The site on alpha-tocopherol transfer protein from Araneus ventricosus poses a mixed chemical problem: a binder must cover a largely helical surface of aromatic and aliphatic side chains while accommodating polar groups and positively charged lysines.

Target: MWVKGLTPSLVKRAEIELNETPATRTAALEELILAIKDEPGFTPLMDEEFLLRFLRAKKFEVSRAFNTLKNYYDFKHRYSGDITDFLPKDLKSVFEADKVLGSPKRGFDGEGILILSAGSFNIDKFTPEQLFATTLVTAEIGIEAEFAQVCGCRIIFDFGGLTWWKLKHYVNPSFIGGVCKAIQDVMPIRICGIHVVNEPVYFTCAYQTIKPILSKKLKERVCIYFY

Starting 78-residue binder: MSSSSGRRFRLVGVELTEEQAAEVLGELSKLSKKKQDEIFRIIRNLVEENPERARNDPEFQAMLYLSLTLLIAILAAD

Folding the sequences together gives this model.
Amino acid sequence: MWVKGLTPSLVKRAEIELNETPATRTAALEELILAIKDEPGFTPLMDEEFLLRFLRAKKFEVSRAFNTLKNYYDFKHRYSGDITDFLPKDLKSVFEADKVLGSPKRGFDGEGILILSAGSFNIDKFTPEQLFATTLVTAEIGIEAEFAQVCGCRIIFDFGGLTWWKLKHYVNPSFIGGVCKAIQDVMPIRICGIHVVNEPVYFTCAYQTIKPILSKKLKERVCIYFY
Amino acid sequence: MSSSSGRRFRLVGVELTEEQAAEVLGELSKLSKKKQDEIFRIIRNLVEENPERARNDPEFQAMLYLSLTLLIAILAAD
Repeated sequence: MWVKGLTPSLVKRAEIELNETPATRTAALEELILAIKDEPGFTPLMDEEFLLRFLRAKKFEVSRAFNTLKNYYDFKHRYSGDITDFLPKDLKSVFEADKVLGSPKRGFDGEGILILSAGSFNIDKFTPEQLFATTLVTAEIGIEAEFAQVCGCRIIFDFGGLTWWKLKHYVNPSFIGGVCKAIQDVMPIRICGIHVVNEPVYFTCAYQTIKPILSKKLKERVCIYFY
Repeated sequence: MSSSSGRRFRLVGVELTEEQAAEVLGELSKLSKKKQDEIFRIIRNLVEENPERARNDPEFQAMLYLSLTLLIAILAAD
């Protein structure tokens, strides 16, 4: 039931959680297509299946979906130069390291599961930007499945093996800023929760420090769980 | 975490390598003065609550740097 097309249960869930019915889908796609045509110089993919991902990610709020679609193309240019160059030779070897996985199993509420082994990722061989690019490709493949578009995604960050030496390579403002932007306004993915495992104690303290600021900035609440 | 033998910098009590300082200051300069002041207030309060750990505890220093970096990133996002 997680192949092409929505199952009856997913249809019901899309209606309840996303305001998606045949009527709203048709109306929202037409509105989004008009917004695209009215935007000078903007020529995204026009496949309805592709555009629908953005509508579902933003619960059929067309203006937000359109902004995310524009941000998606702007972000792709900054990281890969063009969309067809998304998997260079360096990313193939990063994929082969198996530190970014789309789980074949779904979450309790039917969500897609993305697992990042950030702690054991070999930062002597690869850059954090390569890990990030590989994660984005994996997520993009995962959202082709309609169940993930409707039910959302959960991210598991596995920090097992993380040392302070590795941490310094991940935490710089430019890189973290890009990651935050991608989660909120770039990729057509609803993140239902972020699950942190094997983290150093200081991660929890840092989260408590930023939580009030983060709560003010988030358009949608993302719960972060520490185990 | 101060295993780098390079020049050290201190920003509101947070120890930074030369590379970290360049990145942090570059990103901070893109924020409004109001946002910079908000970040500095939050970090300074953390340091003042545990000044000995801020100077001598690598784990606490990691927490301060991570908090600083995340605050900058969050306030830079539109």

All structures and effects described here come from computational prediction and assessment of the interface, not from measurement. Substitutions are always in the binder, and residues numbered above 78 belong to the target. Each variant is compared with the parent sequence, the best design up to that point.

## Variant 1

E to P at position 23 accompanies L to F at position 70. E23, in helix 1, grazes target N172 and P173; L70, in helix 4, contacts I210. Under these substitutions, predicted affinity moves upward, and both are carried forward. P23 only brushes P173, whereas F70 reaches I176, F203, A206 and I210, suggesting that the ring fills this hydrophobic patch better.

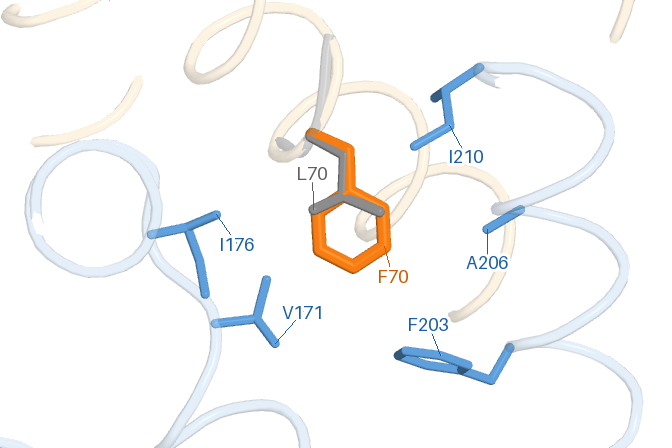
L to F at position 70, with the old side chain gray, the new one orange, and target V171, I176, F203, A206 and I210 blue. Here and below, any dashes link polar atoms that lie close in one sampled model; the text counts only contacts that most of the models share.

## Variant 2

D to Q at position 78 replaces the terminal residue, which forms a salt bridge with target K217. With it, the modelled binder grips the target about the same, and the parent stays. Q78 still lies against K217, so the charge pair appears dispensable.

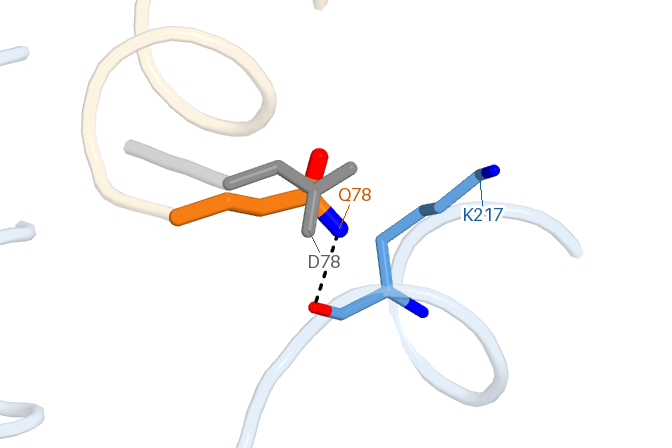
D to Q at position 78, beside target K217.

## Variant 3

I to R at position 74 alters a helix 4 residue resting on target I210, L214 and K217. The predicted effect on binding is strongly unfavorable, and D78 also loses its salt bridge. R74 retains only L214, probably because a positive charge suits neither the nonpolar surface nor the neighboring lysine. The parent keeps I74.

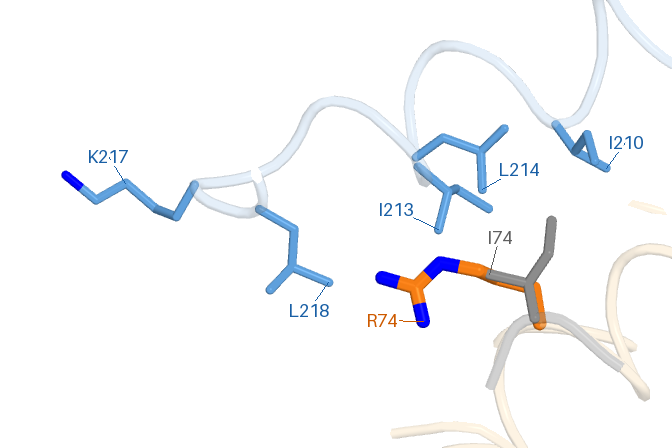
I to R at position 74, with target I210, I213, L214, K217 and L218.

## Variant 4

Q to E at position 20 changes a helix 1 residue in marginal contact with target K168. This binder is expected to bind more avidly than the parent sequence, and replaces it. E20 forms a salt bridge with K168, the likely source of the gain, since charge changes while length does not.

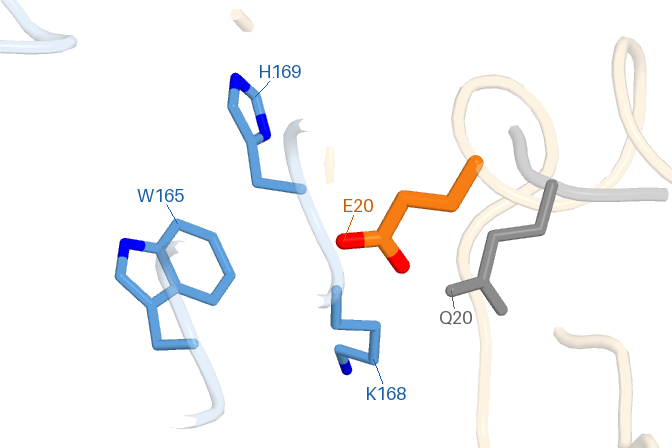
Q to E at position 20, near target W165, K168 and H169.

## Variant 5

The substitutions are V to I at position 14, L to V at position 46 and M to Q at position 63. V14, in strand 2, contacts target W164; L46, in helix 2, meets T209; M63, in helix 4, covers Y202, C205 and A206. When they are introduced, predicted binding declines, and none is kept. I14 leaves W164, V46 scarcely reaches T209, and Q63 puts a polar amide against methionine's former partners. Any could contribute.

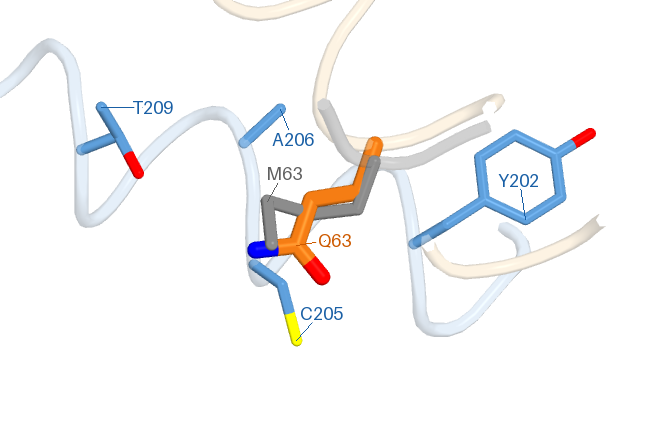
M to Q at position 63, with target Y202, C205, A206 and T209.

## Variant 6

A to I at position 73 is paired with L to T at position 75, both in helix 4. A73 sits against target P173 and I176, while L75 grazes K217. The variant is predicted to bind far less tightly and is dropped. No reliable bound arrangement emerges; crowding at position 73 is plausible but unproven.

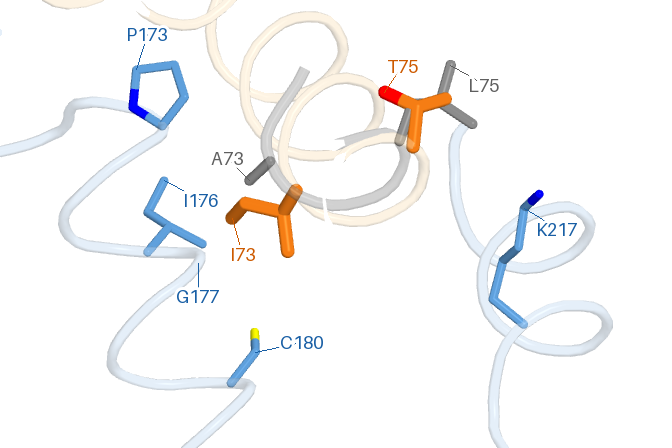
A to I at position 73 and L to T at position 75, overlaid on the earlier pose with target P173, I176, G177, C180 and K217.

## Variant 7

E to R at position 20 reverses the charge of the residue paired with target K168. Computed affinity falls sharply, so E20 remains. R20 hardly meets the lysine, consistent with repulsion. The binder's V14 also loses W164, and E15 loses its backbone hydrogen bond to K168.

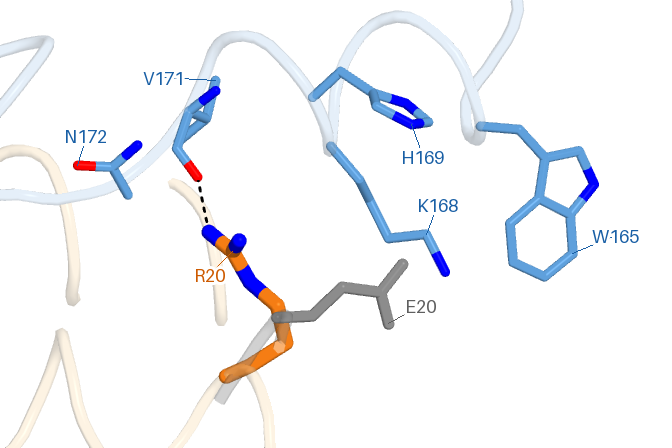
E to R at position 20, with target W165, K168, H169, V171 and N172.

## Variant 8

This variant combines E to D at position 20, A to V at position 62 and D to G at position 78. E20 and D78 pair with target K168 and K217; A62, in helix 4, touches W164 and Y202. The modelled grip is much worse, and the parent stands. D20 keeps the salt bridge and V62 the aromatic contacts, but G78 disengages, and contacts from E15, P23 and E27 are lost. The shorter acid may shift helix 1, although no substitution is isolated.

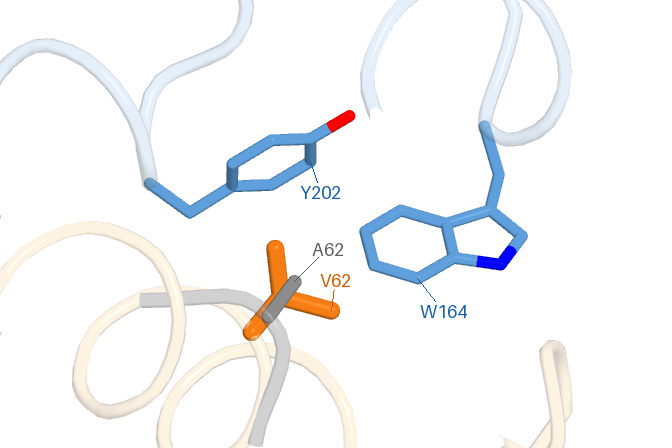
A to V at position 62, beside target W164 and Y202.

## Variant 9

F to L at position 70 restores the starting residue where the ring contacts target I176, F203, A206 and I210. The predicted effect is unfavorable, so F70 stays. L70 loses F203 and A206, and the binder's L66 loses W164 and L167. This isolated reversal supports a benefit from the larger aromatic side chain.

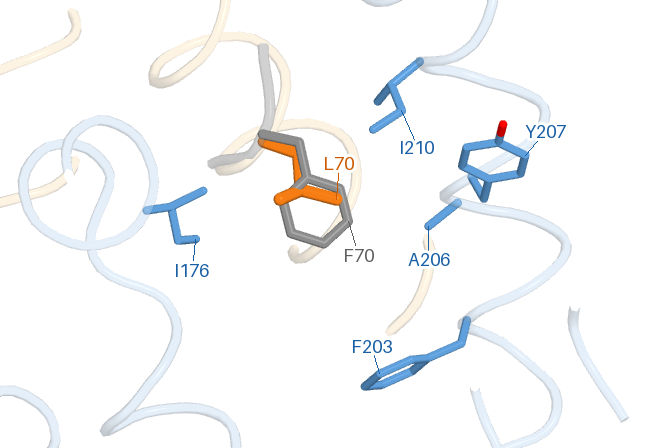
F to L at position 70, with target I176, F203, A206, Y207 and I210.

## Variant 10

I to F at position 72 comes with D to T at position 78. I72, in helix 4, rests on target P173, and D78 pairs with K217. This binder is expected to bind far less avidly and is discarded. Its placement on the target is uncertain. Since glutamine is tolerated at position 78, the bulky F72 is the likelier cause, though it is not tested alone.

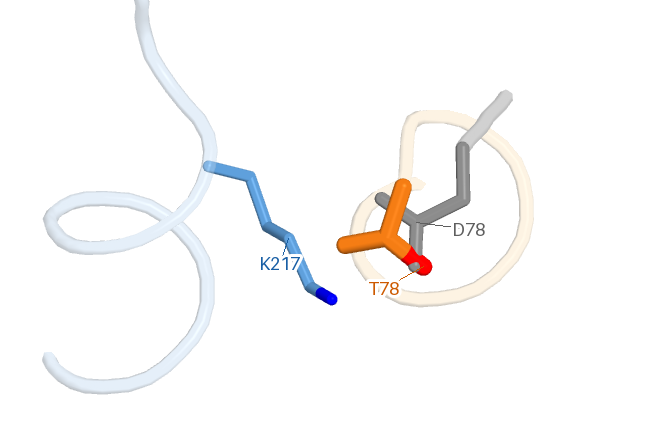
D to T at position 78, overlaid on the earlier pose beside target K217.

## Variant 11

The substitutions are E to K at position 38, A to R at position 62 and T to V at position 69. E38, in helix 2, grazes target I213; A62 touches W164 and Y202; T69, in helix 4, meets V171, N172 and P173. Predicted binding improves, making this the parent sequence. K38 has no persistent target contact, while R62 and V69 keep their predecessors' partners. Arginine may lie well along the aromatic rings, and valine may suit its mostly nonpolar surroundings, but the contacts do not settle the cause.

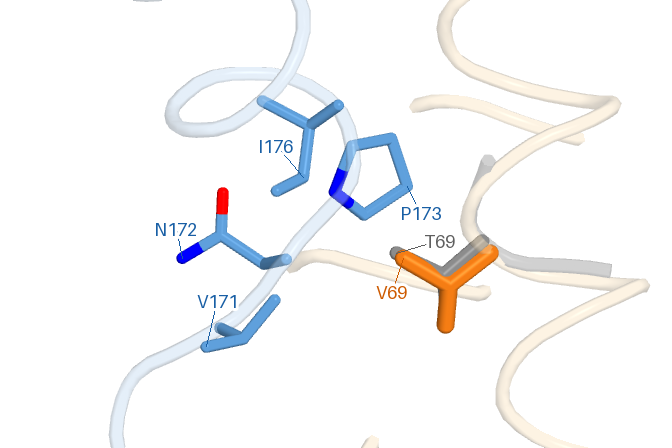
T to V at position 69, with target V171, N172, P173 and I176.

## Variant 12

L to W at position 71 enlarges a helix 4 residue touching target I210. The variant is predicted to bind about as well as the parent, which is retained. W71 contacts T209, I210 and I213 and hydrogen-bonds to T209, while the binder's L66 loses A206. The added contacts bring no evident net gain.

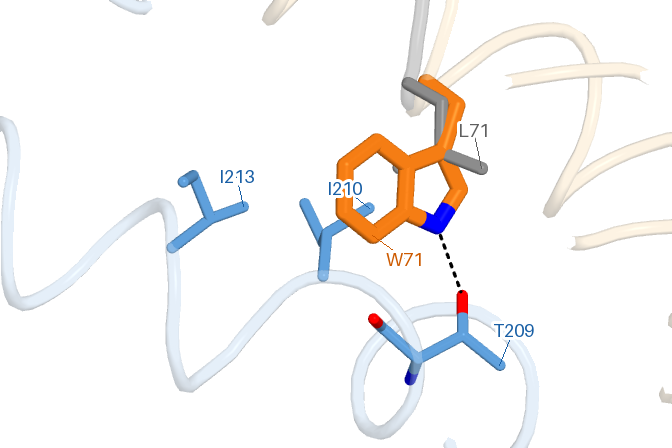
L to W at position 71, with target T209, I210 and I213.

## Variant 13

E to T at position 20 joins L to M at position 66. E20 pairs with target K168; L66, in helix 4, contacts W164, L167, Y202, F203 and A206. Computed affinity moves downward, and neither is adopted. M66 trades A206 for V171, T20 only brushes K168, and strand 2 contacts with W164 and K168 disappear. The missing salt bridge plausibly contributes.

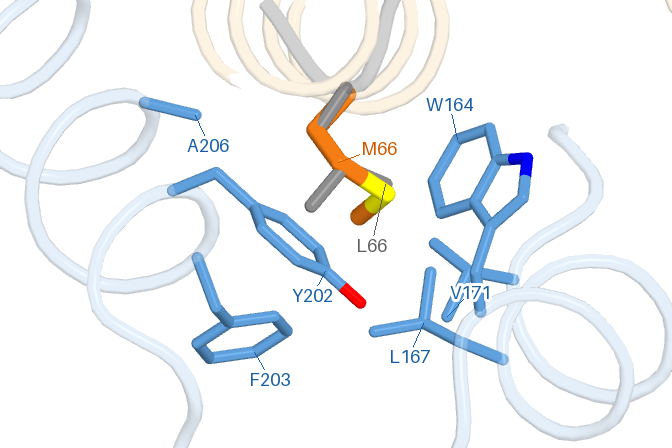
L to M at position 66, with target W164, L167, V171, Y202, F203 and A206.

## Variant 14

This variant carries E to H at position 20, V to F at position 24 and S to T at position 67. E20 pairs with target K168; V24, in helix 1, touches P173; S67, in helix 4, skims A206, T209 and I210. The modelled binder grips worse, leaving the parent unchanged. F24 keeps P173 and T67 settles against T209, but H20, E15 and L16 all lose K168, a likely cost.

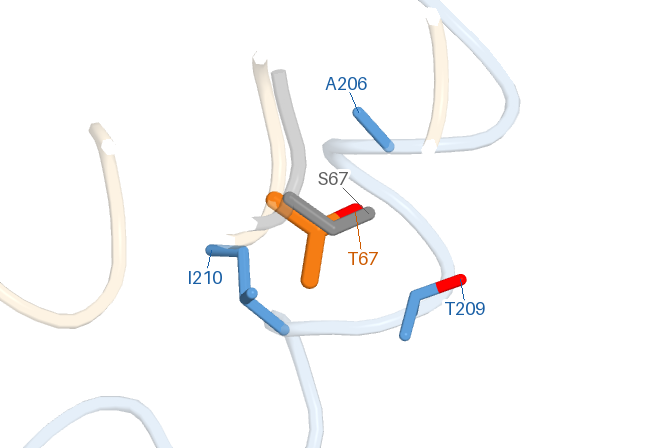
S to T at position 67, with target A206, T209 and I210.

## Variant 15

The substitutions are V to Q at position 14, P to Y at position 23 and E to Y at position 27. V14 contacts target W164 and P23 contacts N172; E27, in helix 1, touches P173 and hydrogen-bonds to S174. The predicted effect is strongly unfavorable, and none is kept. Q14 gains a hydrogen bond to W164, but Y23 disengages and Y27 contacts P173 and S174 without hydrogen bonding. E15, L16 and V24 also lose contacts, suggesting that the tyrosines may displace this edge of the binder.

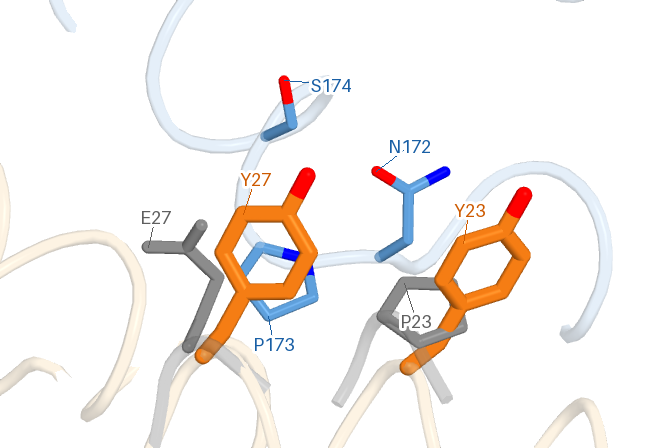
E to Y at position 27 and P to Y at position 23, with target N172, P173 and S174.

## Final design and site preferences

Variant 11 is the best overall, with a confidently modelled interface and far better predicted binding than the start. It carries E20, P23, K38, R62, V69 and F70.

Final sequence: MSSSSGRRFRLVGVELTEEEAAPVLGELSKLSKKKQDKIFRIIRNLVEENPERARNDPEFQRMLYLSLVFLIAILAAD

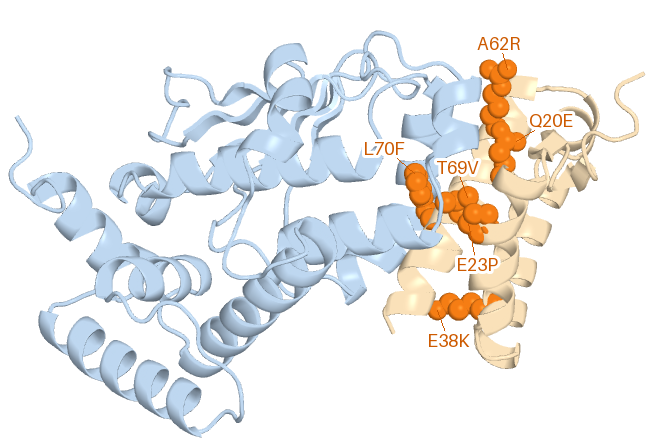
The final complex, with the target pale blue, the binder pale orange and side chains that differ from the start as orange spheres.

The predictions favor a largely nonpolar face on binder helix 4, with an aromatic ring at position 70 against target F203, A206 and I210, and aliphatic I74 against I210 and L214. M63, L66, I72 and small A73 complete this face, although their replacements are tested only in combination. R62 and V69 are favored as a group with K38.

At the edge, the predictions favor glutamate at position 20 opposite target K168, supported by strand 2, with P23 and E27 beside target N172 to S174. Neither the salt bridge at position 78 nor extra bulk at position 71 offers a clear advantage. The clearest choices to avoid are arginine at position 20 or 74 and leucine in place of F70; more tentatively, the predictions also disfavor larger side chains at positions 23, 27, 72 and 73, around target P173.